Client: The target is a RimJ/RimL family protein N-acetyltransferase from Bacteroidota, possibly just one domain.

Target sequence: MPFPLPRLEIKSLSQKDFPYFVELVTAPEIVNPVPHEPWSKEKIDENFKEFSKYQEYSEAKSRAVWGIFEQGKKELIGLCALLRNDEDQPEIGYRFRKKYWGKGYATELTQGMIHYCFKNLGLELVTADVNIENIGSVKVLEKCFTPVREFYNERDKSTDRRYQLLKEDYNTLCQNKGNIH

Starting minibinder: SAVLDIESNGRPFRFRAARATSFGDGPHPRVVAEDHSPEAVALLEEASRRGILERHEDSPEEEALEALARLAEQ

Modelled complex:
């Protein structure tokens, strides 16, 4: 597990996860570009195989994708990723099955990924792109991140907003544990 | 990453390219317009329809931008 979370576990996919992985990459309410090319069966299979391997993020590996699970449970509930954006910067991404929305899991995951990026990986900044119409994700990101620009995402046919968090602001903006001290 | 100003109808538009990743794709050229002008969006959409970014999937970012510039000159 790359980093600890209060209610969640993060790990590579395994064979039992395939049906839920298919949901996470195909269900219209979860995938957020329209119109876009849906993943082919070949692309689904190839990515599932890749994400079933040990995942790491580094200068040499600019994509890591992990499964999200509730602690002590076997059911895949989401995916999270460390990626690289079009400004050559680290980017986080996530998605959850709709059944698990509204439980504060996106906030918990985002805080854990920020900690991992700054503390374990030693990154100088982290970014996230979000479709401006995705109000839930906007609210999650605005807890710690600052918006830096908007742009057209041709692949998704959407207006996206890039959020950024600098390492120097990390200890004051994203240590949101409800503890003032 | 790379940046190029591309003229279309006598107006320059700035485009950026880098080797980006996504949930579904390993490193590939990703090109964005720095503004949302209809002309810049239309150029990117035409480049996508013609497979220009796909053809430069294994090429340096500058080559994808140069191909976009050649398209704009048509």
């Amino acid at each position: 597990m790359p980093f600890p979370l209060p209610r969640l576990e993060i790990k590579s996919l395994s064979q039992k996860d395939f049906p839920y992985f298919v949901e996470l990459v195909t269900a219209p309410e979860i995938v957020n570009p329209v119109p876009h090319e849906p993943w082919s069966k070949e692309k689904i299979d190839e990515n599932f195989k890749e994400f079933s391997k040990y995942q790491e993020y580094s200068e040499a590996k600019s994509r890591a994708v992990w499964g999200i699970f509730e602690q002590g449970k076997k059911e895949l509930i989401g995916l999270c990723a460390l990626l690289r954006n079009d400004e050559d910067q680290p980017e986080i991404g996530y998605r959850f099955r709709k059944k698990y929305w509204g439980k504060g899991y996106a906030t918990e995951l985002t805080q854990g990924m920020i900690h991992y990026c700054f503390k374990n990986l030693g990154l100088e900044l982290v970014t996230a792109d979000v479709n401006i119409e995705n109000i839930g994700s906007v609210k999650v990101l605005e807890k710690c991140f600052t918006p830096v620009r908007e742009f057209y995402n041709e692949r998704d046919k959407s207006t996206d907003r890039r959020y950024q968090l600098l390492k120097e602001d990390y200890n004051t903006l994203c240590q949101n544990k409800g503890n003032i001290h | 990453s790379a940046v190029l100003d591309i003229e279309s109808n006598g107006r320059p538009f700035r485009f950026r390219a880098a080797r980006a990743t996504s949930f579904g794709d390993g490193p590939h050229p990703r090109v964005v317009a720095e503004d949302h002008s209809p002309e810049a969006v239309a150029l990117l959409e035409e480049a996508s329809r013609r497979g220009i970014l796909e053809r430069h999937e294994d090429s340096p970012e500058e080559e994808a931008l140069e191909a976009l510039a050649r398209l704009a000159e048509q």

Where is the site?

Consultant: It spans several target strands, adjoining loops and a helical edge. The structures are models of the complex, and every binding outcome is a prediction from them. Mutations are always in the binder, and the contact partners I name belong to the target. Each variant is compared with the template, the best design so far.

Client: What does A20L do? Ala20 rests against Asn85.

Consultant: It is predicted to be strongly deleterious, with no reliable pose. Leucine may be too bulky here.

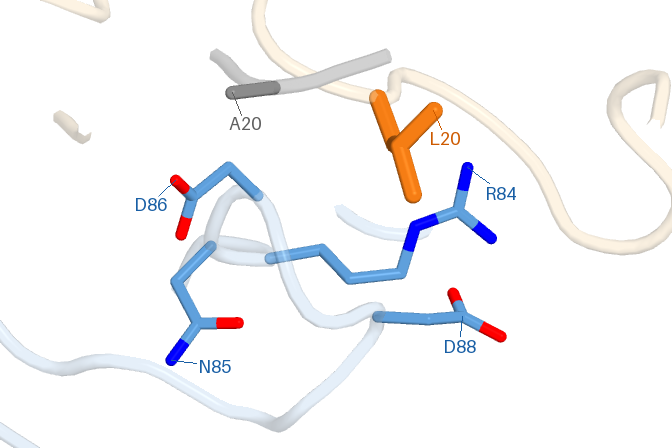
A20L near target Arg84, Asn85 and Asp86, with the old side chain gray, the new one orange and target residues blue. Only one of the repeated predictions is pictured each time, with dashes for its possible hydrogen bonds; only those that persist from model to model count as bonds in the text.

Client: And V41I, where Val41 packs against Tyr152?

Consultant: The prediction is neutral, so the template stays. Isoleucine keeps the same contact, apparently gaining little from its extra carbon.

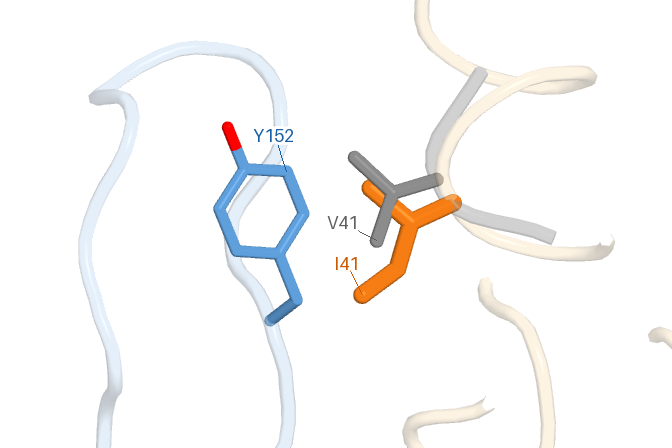
V41I beside target Tyr152.

Client: Consider F23S+H28F+V32K+E54Q. Phe23 nestles among Val65, Leu79, Cys80, Ala81, Gly93, Tyr94 and Arg95. His28 hydrogen-bonds to Arg155, Val32 touches Asp86 and Phe151, and Glu54 has no steady partner.

Consultant: This variant is far less likely to bind, by the model, and finds no dependable placement. Serine would leave the largely hydrophobic pocket empty, a plausible cause, though no mutation is isolated.

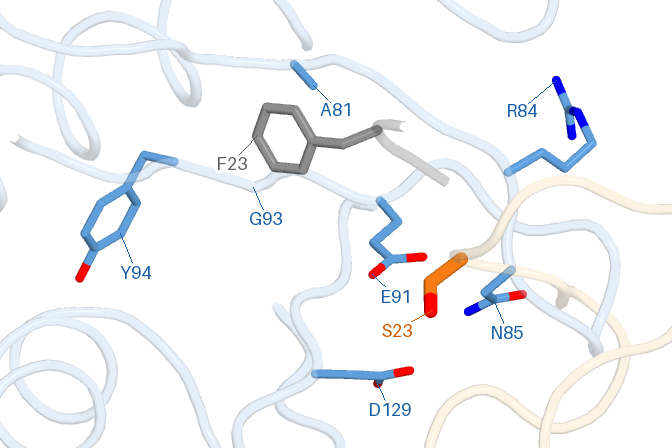
F23S, overlaid on the template's pose, near target Ala81, Gly93 and Tyr94.

Client: What about S1N+A33I+L44V? Ser1 grazes Asp86, Ala33 grazes Phe151, and Leu44 leans on Glu154.

Consultant: The predicted effect is severely deleterious, leaving the pose uncertain. New beta-branched side chains could disturb packing, but these modest contacts don't identify a culprit.

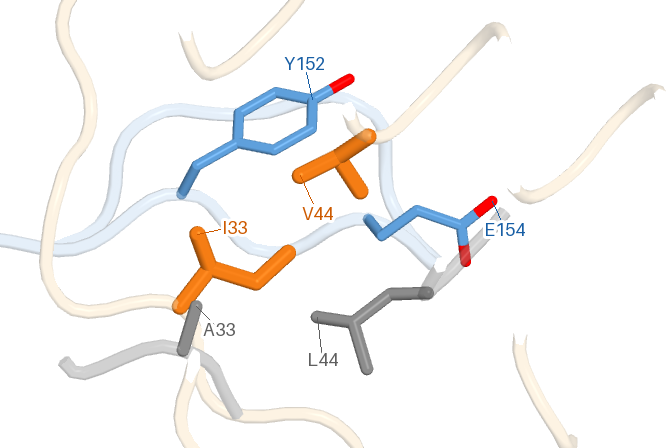
A33I and L44V with target Tyr152 and Glu154.

Client: P12T+V41I+E45R? Pro12 has no lasting contact, Val41 meets Tyr152, and Glu45 brushes Tyr152 and Glu154.

Consultant: This is predicted to be beneficial and becomes the template. Arg45 joins Ile41 against Tyr152, while Thr12 stays free. Binder Arg16 trades packing on Glu87 for a hydrogen bond to Asp86's backbone. Replacing an acid near Glu154 may help, though the credit is shared.

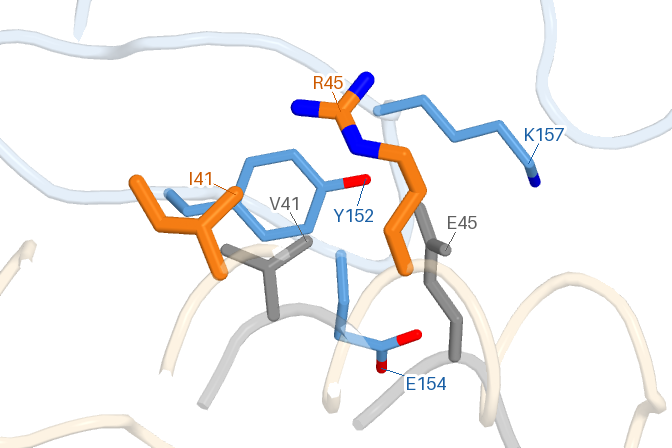
E45R and V41I near target Tyr152, Glu154 and Lys157.

Client: Asp25 forms salt bridges with Lys43 and Arg155. How does D25I fare?

Consultant: By the model, it is much less likely to bind, and no convincing pose emerges. Isoleucine cannot pair with those positive charges, which probably explains the loss.

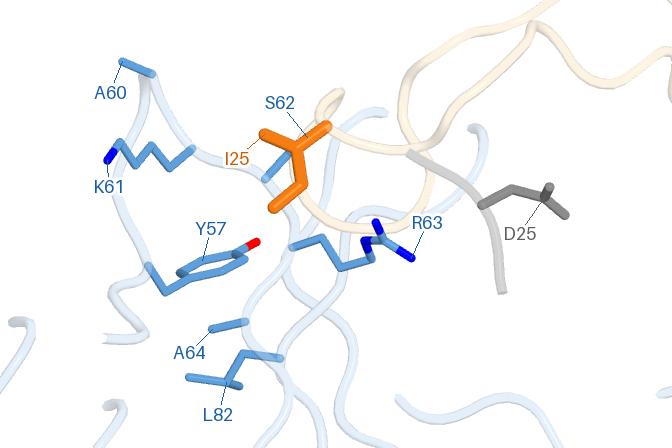
D25I, overlaid on the template's pose, near target Ser62, Arg63 and Ala64.

Client: And D25P+I41L+L44V+L53V? Asp25 has those bridges, Ile41 touches Tyr152, Leu53 touches Glu154, and Leu44 now lacks a steady partner.

Consultant: The combination is predicted to be highly deleterious, with its placement unresolved. Losing the aspartate again could suffice, although the other mutations may contribute.

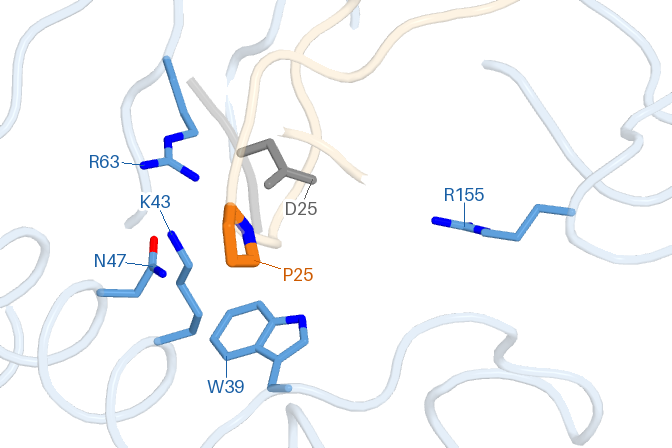
D25P near target Lys43, Asn47 and Arg155.

Client: Ser22 only skims Arg63 and Leu83. What happens with S22E?

Consultant: Binding becomes far less likely in the model. Glu22 does form a salt bridge with Arg95, but in a changed pose, suggesting that the larger, charged side chain fits the original arrangement poorly.

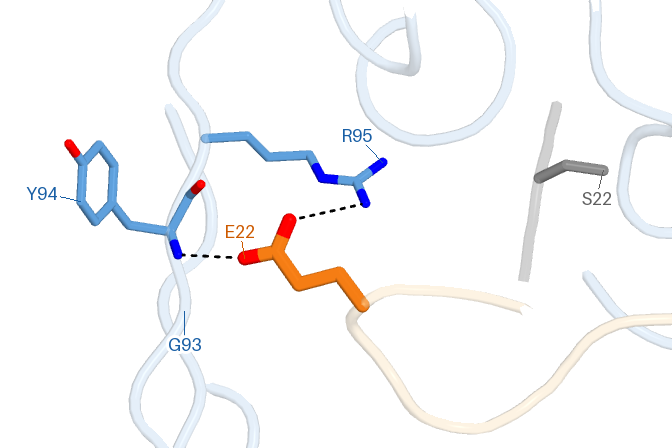
S22E near target Gly93, Tyr94 and Arg95, with the old binder overlaid on the new pose.

Client: Take R16E+R45Q+S48A. Arg16 hydrogen-bonds to Asp86's backbone and lies near the like-charged Arg149. Arg45 packs against Tyr152, and Ser48 hydrogen-bonds to Lys157.

Consultant: A strongly deleterious result is predicted, without a trustworthy pose. Glutamate may be repelled by Asp86 and Glu87, and alanine lacks serine's hydroxyl, but their effects cannot be separated.

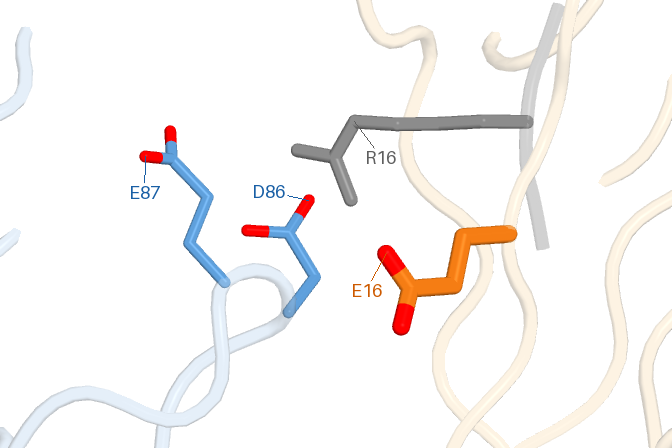
R16E beside target Asp86 and Glu87.

Client: What of R49E? Arg49 has no regular contact.

Consultant: It is more likely to bind, by the model, and is carried forward. Glu49 just reaches Lys157, and binder Arg30 now packs against Arg155. A better charge match with the lysine is a reasonable inference.

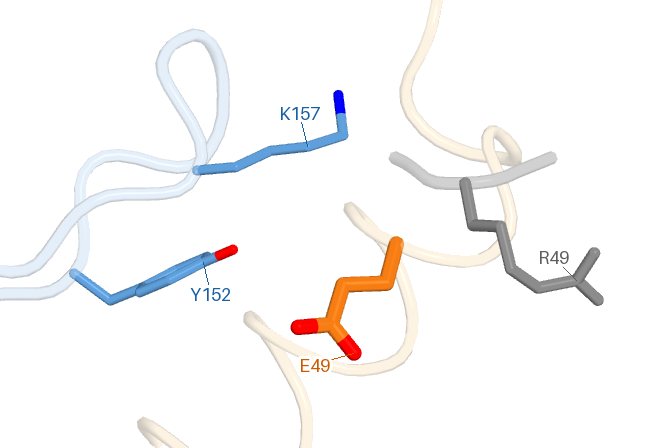
R49E near target Tyr152 and Lys157.

Client: A20V+H28Y+E62I? Ala20 now touches Asn85 and Asp86, His28 packs against and hydrogen-bonds to Arg155, and Glu62 has no stable partner.

Consultant: The set is predicted to be deleterious, so the template stands. Val20 and Tyr28 preserve those contacts, Ile62 makes none, and binder Arg30 loses its packing on Arg155. The contacts offer no clear explanation.

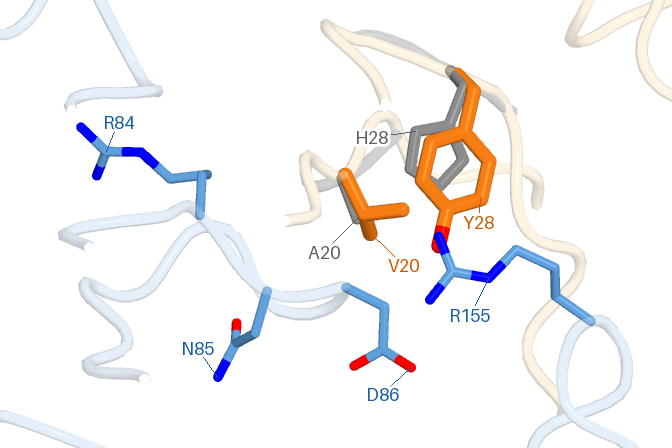
A20V and H28Y with target Asn85, Asp86 and Arg155.

Client: And L4R+A20V+H28Y+I52V? Ala20 and His28 start with the same partners, while Leu4 and Ile52 have no steady ones.

Consultant: Here the prediction is beneficial, giving a new template. Val20 and Tyr28 again keep their contacts. Binder Arg16 gains a salt bridge with Asp86, and binder Ser22 a hydrogen bond to Arg155. The difference from the previous variant lies in positions without steady target contacts, so the effect may be indirect, perhaps through the binder's fold.

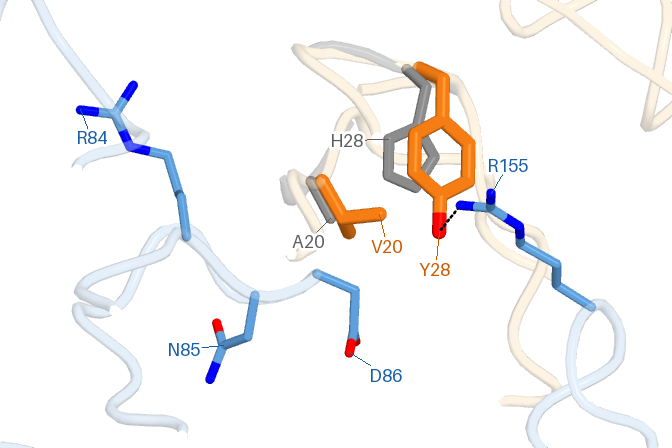
A20V and H28Y near target Arg84, Asn85, Asp86 and Arg155.

Client: How about Y28F+L44M+E54V? Tyr28 hydrogen-bonds to Arg155, Leu44 currently rests on Tyr152, and Glu54 has no persistent contact.

Consultant: The model rates this less likely to bind, and it is dropped. Met44 reaches Glu154 as well as Tyr152. Phe28 still packs against Arg155 but loses the hydrogen bond, a possible reason among these changes.

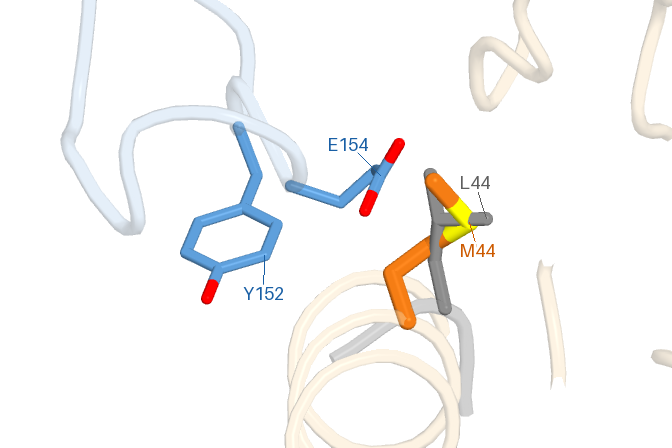
L44M beside target Tyr152 and Glu154.

Client: G26E+S48I+E49W? Gly26 grazes Arg63, Ser48 packs against Glu154 and hydrogen-bonds to its backbone, and Glu49 brushes Lys157.

Consultant: These are predicted to be very deleterious together, and the pose is unreliable. Lost loop flexibility or bulky groups replacing polar ones could be responsible.

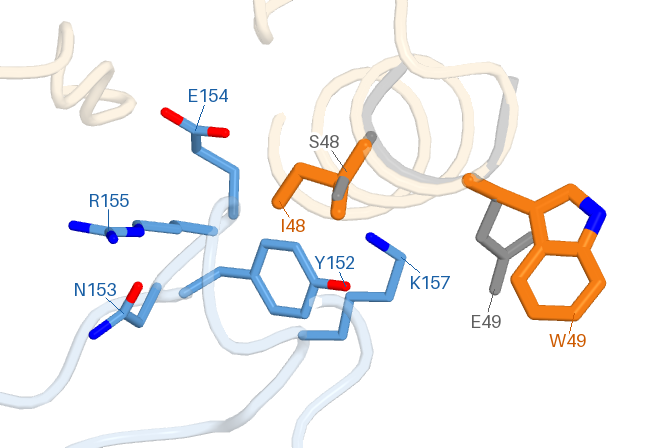
S48I and E49W, overlaid on the template's pose, near target Glu154 and Lys157.

Client: And V20I+F23W+Y28W? Val20 touches Asn85 and Asp86, Phe23 occupies its pocket, and Tyr28 engages Arg155.

Consultant: This variant is much less likely to bind, by the model, with no settled placement. Each side chain grows, so crowding is plausible, though its location is uncertain.

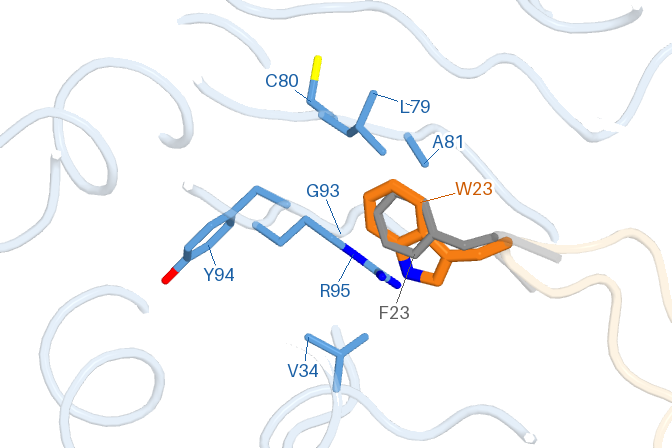
F23W among target Leu79, Ala81, Tyr94 and Arg95.

Client: Which design is best overall?

Consultant: The one carrying L4R+P12T+A20V+H28Y+V41I+E45R+R49E+I52V. It is far more likely to bind than the start, by the model, and its interface is confidently predicted.

Final sequence: SAVRDIESNGRTFRFRAARVTSFGDGPYPRVVAEDHSPEAIALLREASERGVLERHEDSPEEEALEALARLAEQ

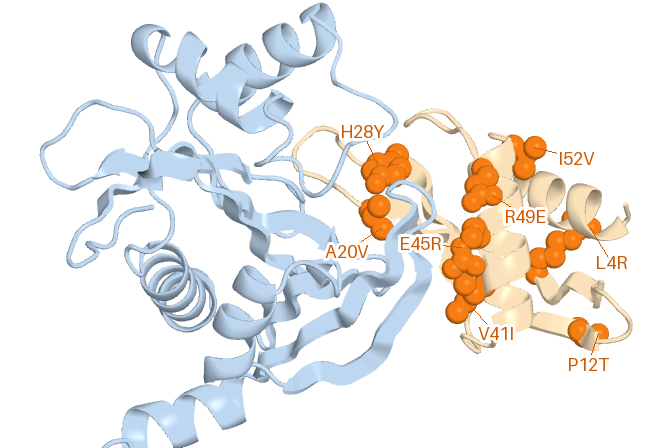
The final complex, with the target pale blue, the binder pale orange and mutated side chains as orange spheres.

Client: What does this target want from a binder?

Consultant: The predictions favor keeping the binder's central loop: Thr21 hydrogen-bonding to the backbone of Ser62 and Arg84, a small Ser22, Phe23 in the pocket, and an acidic Asp25 between Lys43 and Arg155.

Around that loop, they favor Arg16 by Asp86, alanine or valine at binder position 20, and a hydrogen-bonding ring at 28 against Arg155. On the binder's helix, Ile41, Leu44 and Arg45 cover Tyr152, Ser48 meets Glu154, and an acid at 49 suits the neighborhood of Lys157.

They disfavor leucine at binder position 20, glutamate at 22 and losing the charge at 25. Replacing Phe23 or Ser48 also looks risky, although that evidence comes only from combined mutations.